Scientist: The target is single-stranded DNA-binding protein from Aerococcus: MNQVQLIGRIVRDVTLQTVGQDQKKIVRNAIAVNNYRHHDKNANFIPIIAWNQRAQLMADYLQKGDEVGIVGHLHSYHYENQQGQTVHALEVVISELTFLRKKQNQSLTFDDLVGNPDEKIAQ

The starting nanobody is: QVQLQESGGGLVQAGGSLRLSCAASGRGVRIGGMGWYRQAPGKERELVATISDKGSTNYADSVRGRFTIARDNAKNTVYLQMNSLNPEDTAVYYCNADALDRPTGRVREYWGQGTQVTVSS

Where do they meet?

Colleague: The binder's CDR3 loop pairs with the target strand spanning Glu96 to Phe99, while CDR2 and the framework meet the target's helix from Gln53 to Tyr61 and its stretch from Gln21 to Lys25. Numbering is sequential along each chain, with no antibody scheme. All structures and binding outcomes here are computed predictions, not measurements.

Scientist: Take the binder with leucine in place of Ile31, glutamine in place of Ser56 and glycine in place of Arg108. Only Arg108 has a firm contact, a salt bridge to the target's Glu96. Is binding unchanged?

Colleague: No, predicted binding falls sharply, and no reliable pose emerges. Losing that charge pair may contribute.

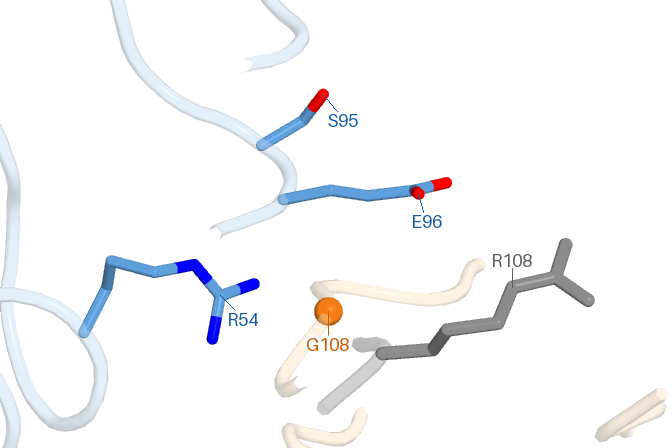
Glycine in place of Arg108 near the target's Arg54 and Glu96, with the old side chain gray, the new residue orange and target residues blue. Throughout, dashed lines are the polar contacts of just the one model drawn; some don't hold up in repeat predictions, and the text doesn't count them.

Scientist: Consider aspartate in place of Asn58, which hydrogen-bonds to the target's Gln23 backbone, and isoleucine in place of Arg106, which pairs with its Glu96. Does binding rise, fall or hold?

Colleague: It is predicted to fall steeply, with no dependable placement. Both changes make the binder more negative, perhaps unwelcome near the target's Asp22 and Glu96.

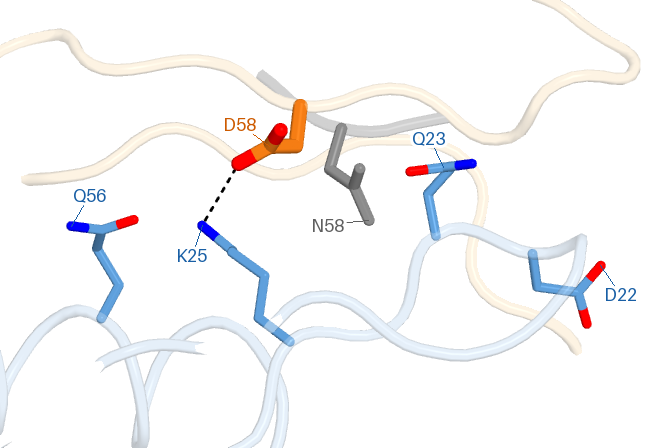
Aspartate in place of Asn58 near the target's Asp22, Gln23 and Lys25.

Scientist: Could leucine in place of Arg30, serine in place of Ile31 and tryptophan in place of Tyr59 tighten the hold? Arg30 rests on the target's Leu113; the others hardly engage.

Colleague: No, the modelled hold is far looser and the pose uncertain. Those sparse contacts don't explain it.

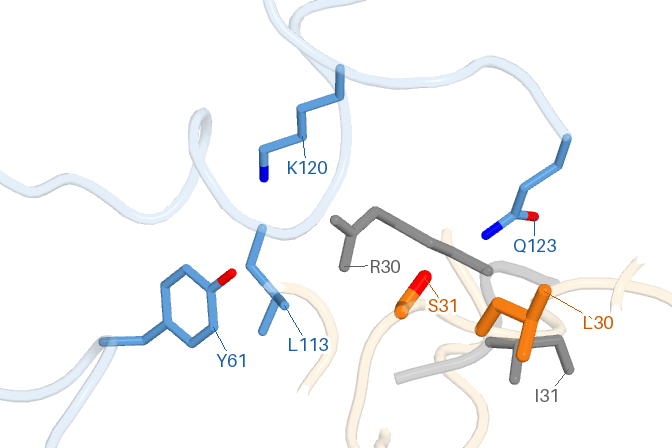
Leucine in place of Arg30 and serine in place of Ile31, overlaid on the earlier pose near the target's Tyr61 and Leu113.

Scientist: Does asparagine in place of Asp101, with leucine in place of Gly105, leave binding unchanged? Asp101 has no steady partner; Gly105 bonds backbone to backbone with the target's Phe99.

Colleague: No, predicted binding goes up, making this the running best. Leu105 keeps that bond and packs against the target's Phe99 and Phe110, and the binder's Leu100 also reaches Phe99. Covering aromatic surface plausibly helps, though Asn101, still without a partner, could share the credit.

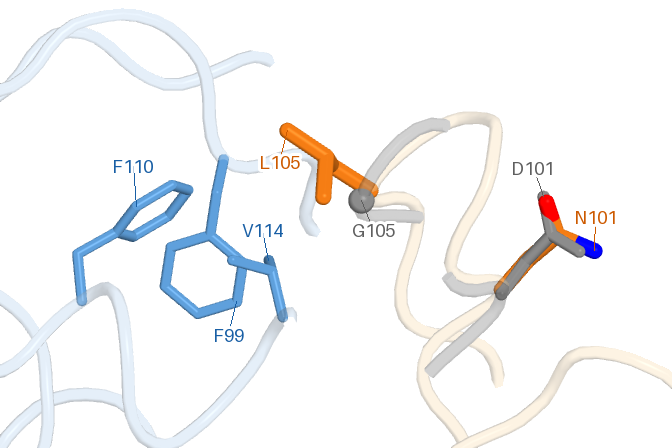
Leucine in place of Gly105 and asparagine in place of Asp101, with the target's Phe99 and Phe110.

Scientist: Building on that, consider isoleucine in place of Thr50, which touches the target's Gln53, and arginine in place of Asp98, which salt-bridges to its Arg54. Which way does binding move?

Colleague: Far down in the prediction, without a trustworthy pose. Arginine facing arginine would turn attraction into repulsion.

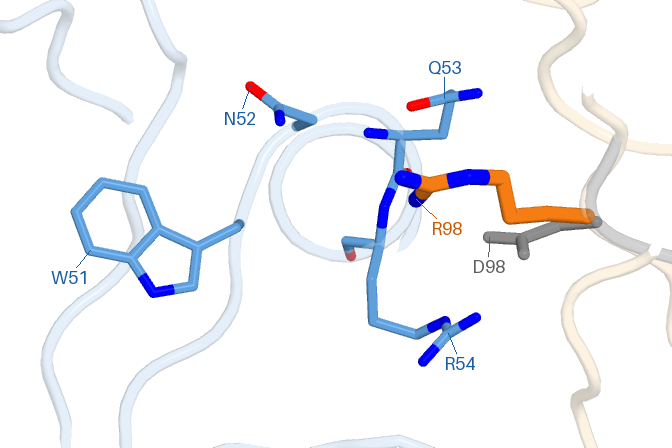
Arginine in place of Asp98, overlaid on the earlier pose near the target's Gln53 and Arg54.

Scientist: Could glutamine in place of Arg30, leucine in place of Tyr59 and phenylalanine in place of Leu100 grip harder? Arg30 meets the target's Leu113, Tyr59 grazes its Asp22 and Gln23, and Leu100 contacts its Phe99, Leu113 and Val114.

Colleague: No, the expected grip is much weaker, with no settled pose. A rigid ring might crowd that patch, but no change is isolated.

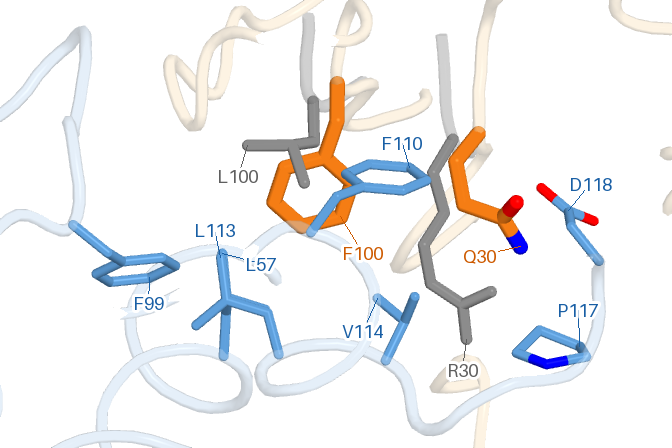
Glutamine in place of Arg30 and phenylalanine in place of Leu100, near the target's Phe99, Leu113 and Val114.

Scientist: Does binding stay level with methionine in place of Arg30, glycine in place of Ser56 and leucine in place of Thr57? Arg30 lies against the target's Leu113; the other two brush its Lys25.

Colleague: No, computed binding drops heavily and the placement is unreliable. The contacts offer no clear cause.

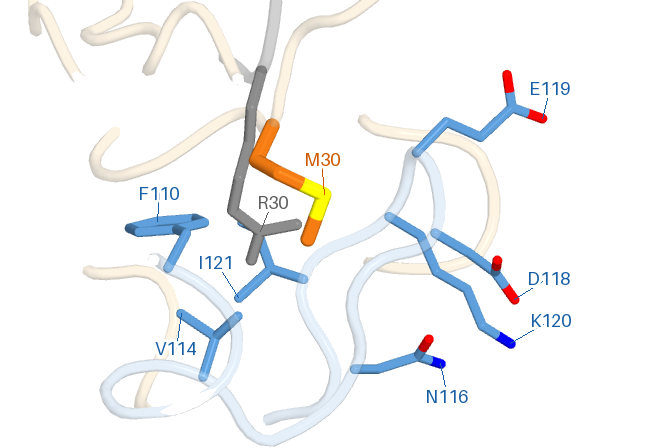
Methionine in place of Arg30 near the target's Phe110 and Val114.

Scientist: Consider glycine in place of Leu105, isoleucine in place of Val107 and valine in place of Arg108. Leu105 covers the target's Phe99 and Phe110, Val107 its Leu57, Leu97 and Phe99, and Arg108 pairs with its Glu96. Up, down or level?

Colleague: Far down, by prediction. Ile107 keeps its backbone bond to the target's Leu97, but Gly105 and Val108 make only glancing contact. Losing aromatic packing and a salt bridge together probably weakens the strand pairing.

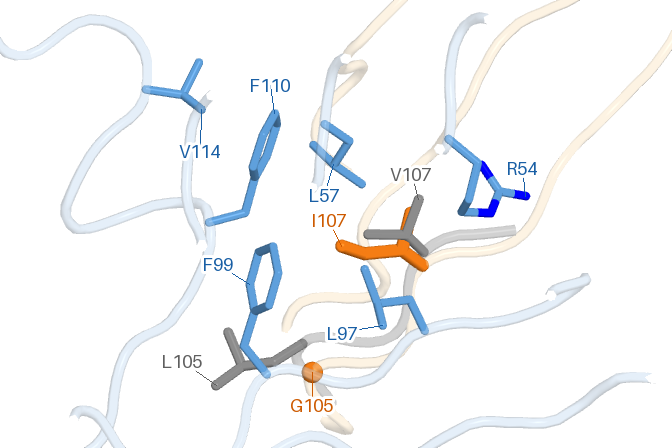
Isoleucine in place of Val107 and glycine in place of Leu105, with the target's Leu57, Leu97 and Phe99.

Scientist: Could leucine in place of Lys54, tryptophan in place of Asp98 and glutamine in place of Glu109 tighten things? Lys54 lies on the target's Asp60 and Tyr61; Asp98 pairs with its Arg54, which Glu109 skims.

Colleague: No, the predicted hold is far looser, with no convincing pose. Each change removes a charge near an opposite one, a likely cost.

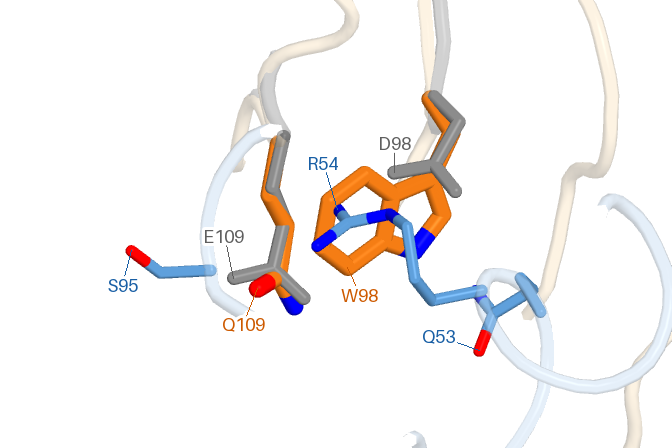
Tryptophan in place of Asp98 and glutamine in place of Glu109, overlaid on the earlier pose near the target's Arg54.

Scientist: Is binding unchanged with aspartate in place of Arg30, leucine in place of Thr50 and threonine in place of Leu100? The old residues touch the target's Leu113, its Gln53 and its Phe99 patch, respectively.

Colleague: No, modelled binding improves, giving a new running best. Leu50 spans the target's Asn52 and Gln53, and the binder's Leu47 reaches the target's Asp22. Asp30 and Thr100 have no steady contacts and Leu105 leaves the target's Phe110, so Leu50's longer reach is a plausible but unproven explanation.

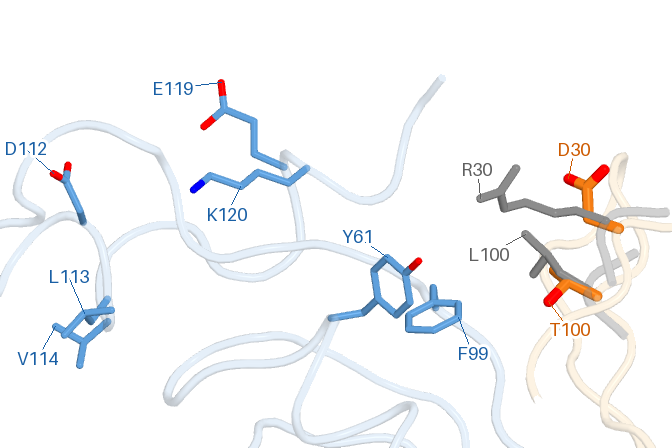
Aspartate in place of Arg30 and threonine in place of Leu100, near the target's Phe99, Leu113 and Val114.

Scientist: From there, consider arginine in place of Asp30, phenylalanine in place of Gly32 and threonine in place of Leu50. Only Leu50 has steady partners, the target's Asn52 and Gln53. What happens to binding?

Colleague: It is predicted to stay about level, so the running best stands. The pose shifts: Arg30 hydrogen-bonds to the target's Tyr61, and Phe32 packs against its Leu57, Tyr61 and Val114. Thr50 misses its Asn52, however, so gains and losses may cancel.

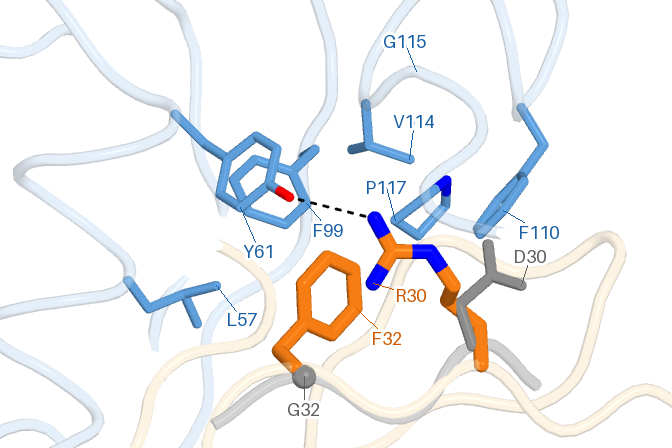
Arginine in place of Asp30 and phenylalanine in place of Gly32 near the target's Leu57, Tyr61 and Val114, with the old binder overlaid on the new pose.

Scientist: Could phenylalanine in place of Gly32, threonine in place of Leu50 and leucine in place of Thr100 strengthen the hold? Again, only Leu50 is engaged, at the target's Asn52 and Gln53.

Colleague: No, the computed hold stays similar, and the running best remains. Phe32 meets the target's Leu57 and Tyr61, and Leu100 its Phe99, but Thr50 misses Asn52 and the framework loses contacts with the target's Gln21 and Asp22. It looks like another trade.

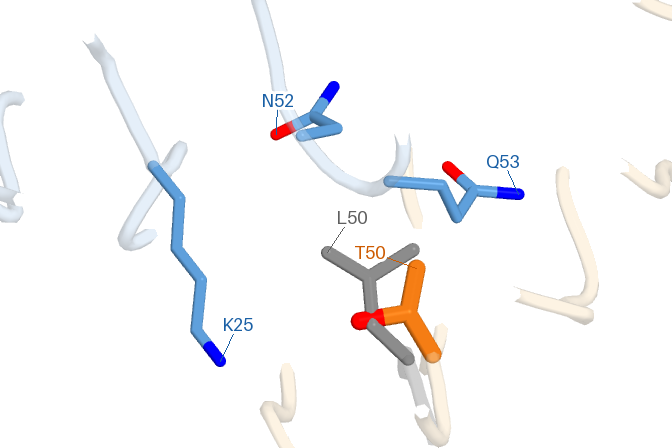
Threonine in place of Leu50 near the target's Lys25, Asn52 and Gln53.

Scientist: Does glutamate in place of Asp98, with serine in place of Arg108, leave binding unchanged? The originals salt-bridge to the target's Arg54 and Glu96.

Colleague: No, predicted binding plunges and the pose is doubtful. Serine cannot make a salt bridge, and glutamate keeps the charge but may be too long.

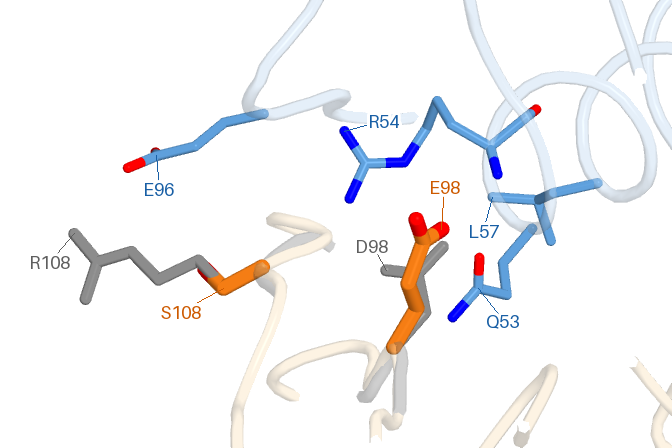
Glutamate in place of Asp98 and serine in place of Arg108, overlaid on the earlier pose near the target's Arg54 and Glu96.

Scientist: Consider proline in place of Gly33, phenylalanine in place of Asp53 and valine in place of Asn58. Gly33 grazes the target's Gln53, Asp53 hydrogen-bonds to its Tyr61 while close to its like-charged Asp60, and Asn58 bonds to its Gln23. Does binding rise, fall or hold?

Colleague: The prediction is a large fall, with no credible pose. Losing those hydrogen bonds may outweigh any relief from repulsion, and proline could strain the backbone.

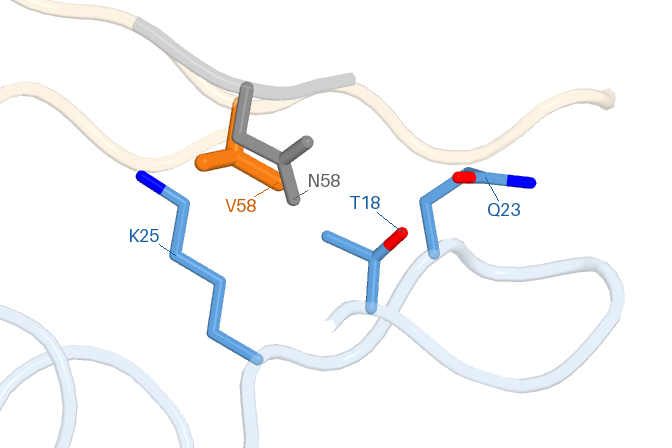
Valine in place of Asn58, overlaid on the earlier pose near the target's Gln23 and Lys25.

Scientist: Could arginine in place of Asp30, phenylalanine in place of Gly32 and leucine in place of Thr100 tighten the hold? None of the old residues has a steady contact.

Colleague: Yes, the predicted hold is tighter, and this becomes the running best. Arg30 bonds to the target's Tyr61, Phe32 covers its Leu57, Tyr61 and Val114, and Leu100 only brushes Val114. The binder's Arg102 and Leu105 also reach the target's Gly115 and Phe110, respectively. The related variants with Thr50 only broke even, suggesting Phe32 pays off alongside Leu50.

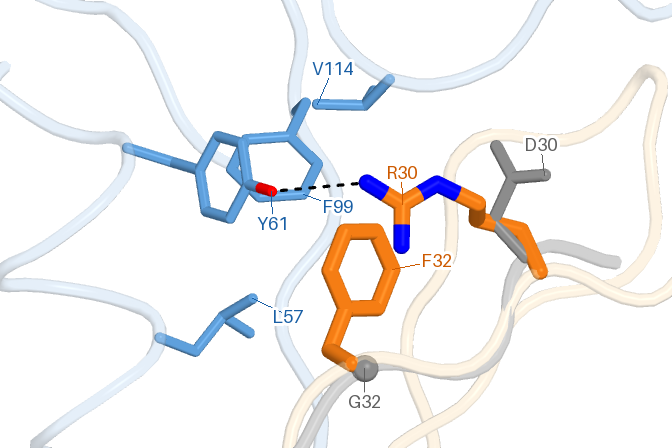
Phenylalanine in place of Gly32 and arginine in place of Asp30 near the target's Leu57, Tyr61 and Val114, with the old binder overlaid on the new pose.

Scientist: Is binding unchanged with valine in place of Leu50, tryptophan in place of Asp98 and isoleucine in place of Leu100? Leu50 now touches the target's Lys25, Asn52 and Gln53, Asp98 bonds to its Arg54, and Leu100 skims its Val114.

Colleague: No, modelled binding drops sharply and the pose moves. Val50 retains only the target's Gln53, Trp98 lies against its Arg54 without a salt bridge, and the binder's Tyr37 loses its bond to Gln53. Ile100's new packing on the target's Phe110 and Leu113 apparently cannot compensate.

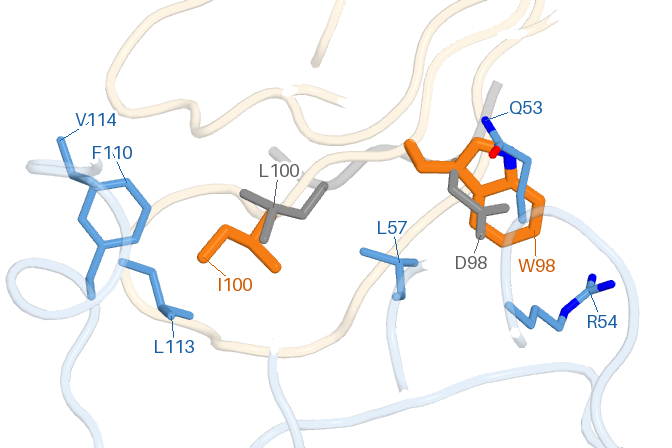
Tryptophan in place of Asp98 and isoleucine in place of Leu100, with the target's Arg54, Phe110 and Leu113.

Scientist: Which design is best overall?

Colleague: The one carrying Phe32, Leu50, Asn101 and Leu105, with Arg30 and Leu100 restored. Its modelled interface is confident, and it is predicted to bind far better than the start: QVQLQESGGGLVQAGGSLRLSCAASGRGVRIFGMGWYRQAPGKERELVALISDKGSTNYADSVRGRFTIARDNAKNTVYLQMNSLNPEDTAVYYCNADALNRPTLRVREYWGQGTQVTVSS

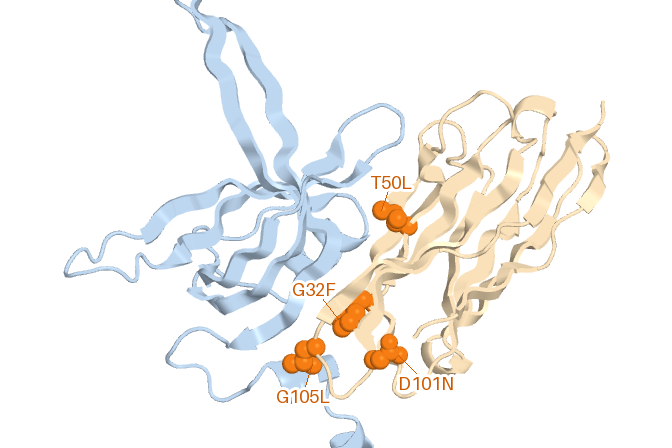
The final complex, with the target pale blue, the binder pale orange and side chains differing from the start as orange spheres.

Scientist: What does this target want from a binder?

Colleague: The predictions favor hydrophobic side chains at three binder positions: phenylalanine at 32 against the target's Leu57, Tyr61 and Val114, leucine at 50 across its Lys25, Asn52 and Gln53, and leucine at 105 on its Phe99 and Phe110. The binder's Leu105 and Val107 also pair with the target's strand through backbone bonds.

They favor keeping the binder's Asp98 opposite the target's Arg54, Arg108 opposite its Glu96, and the hydrogen bonds from Asp53 and Asn58 to its Tyr61 and Gln23. Avoid removing those polar partners or shortening the leucines at 50 and 105, while remembering that these changes always came in groups, so each one's share is inferred.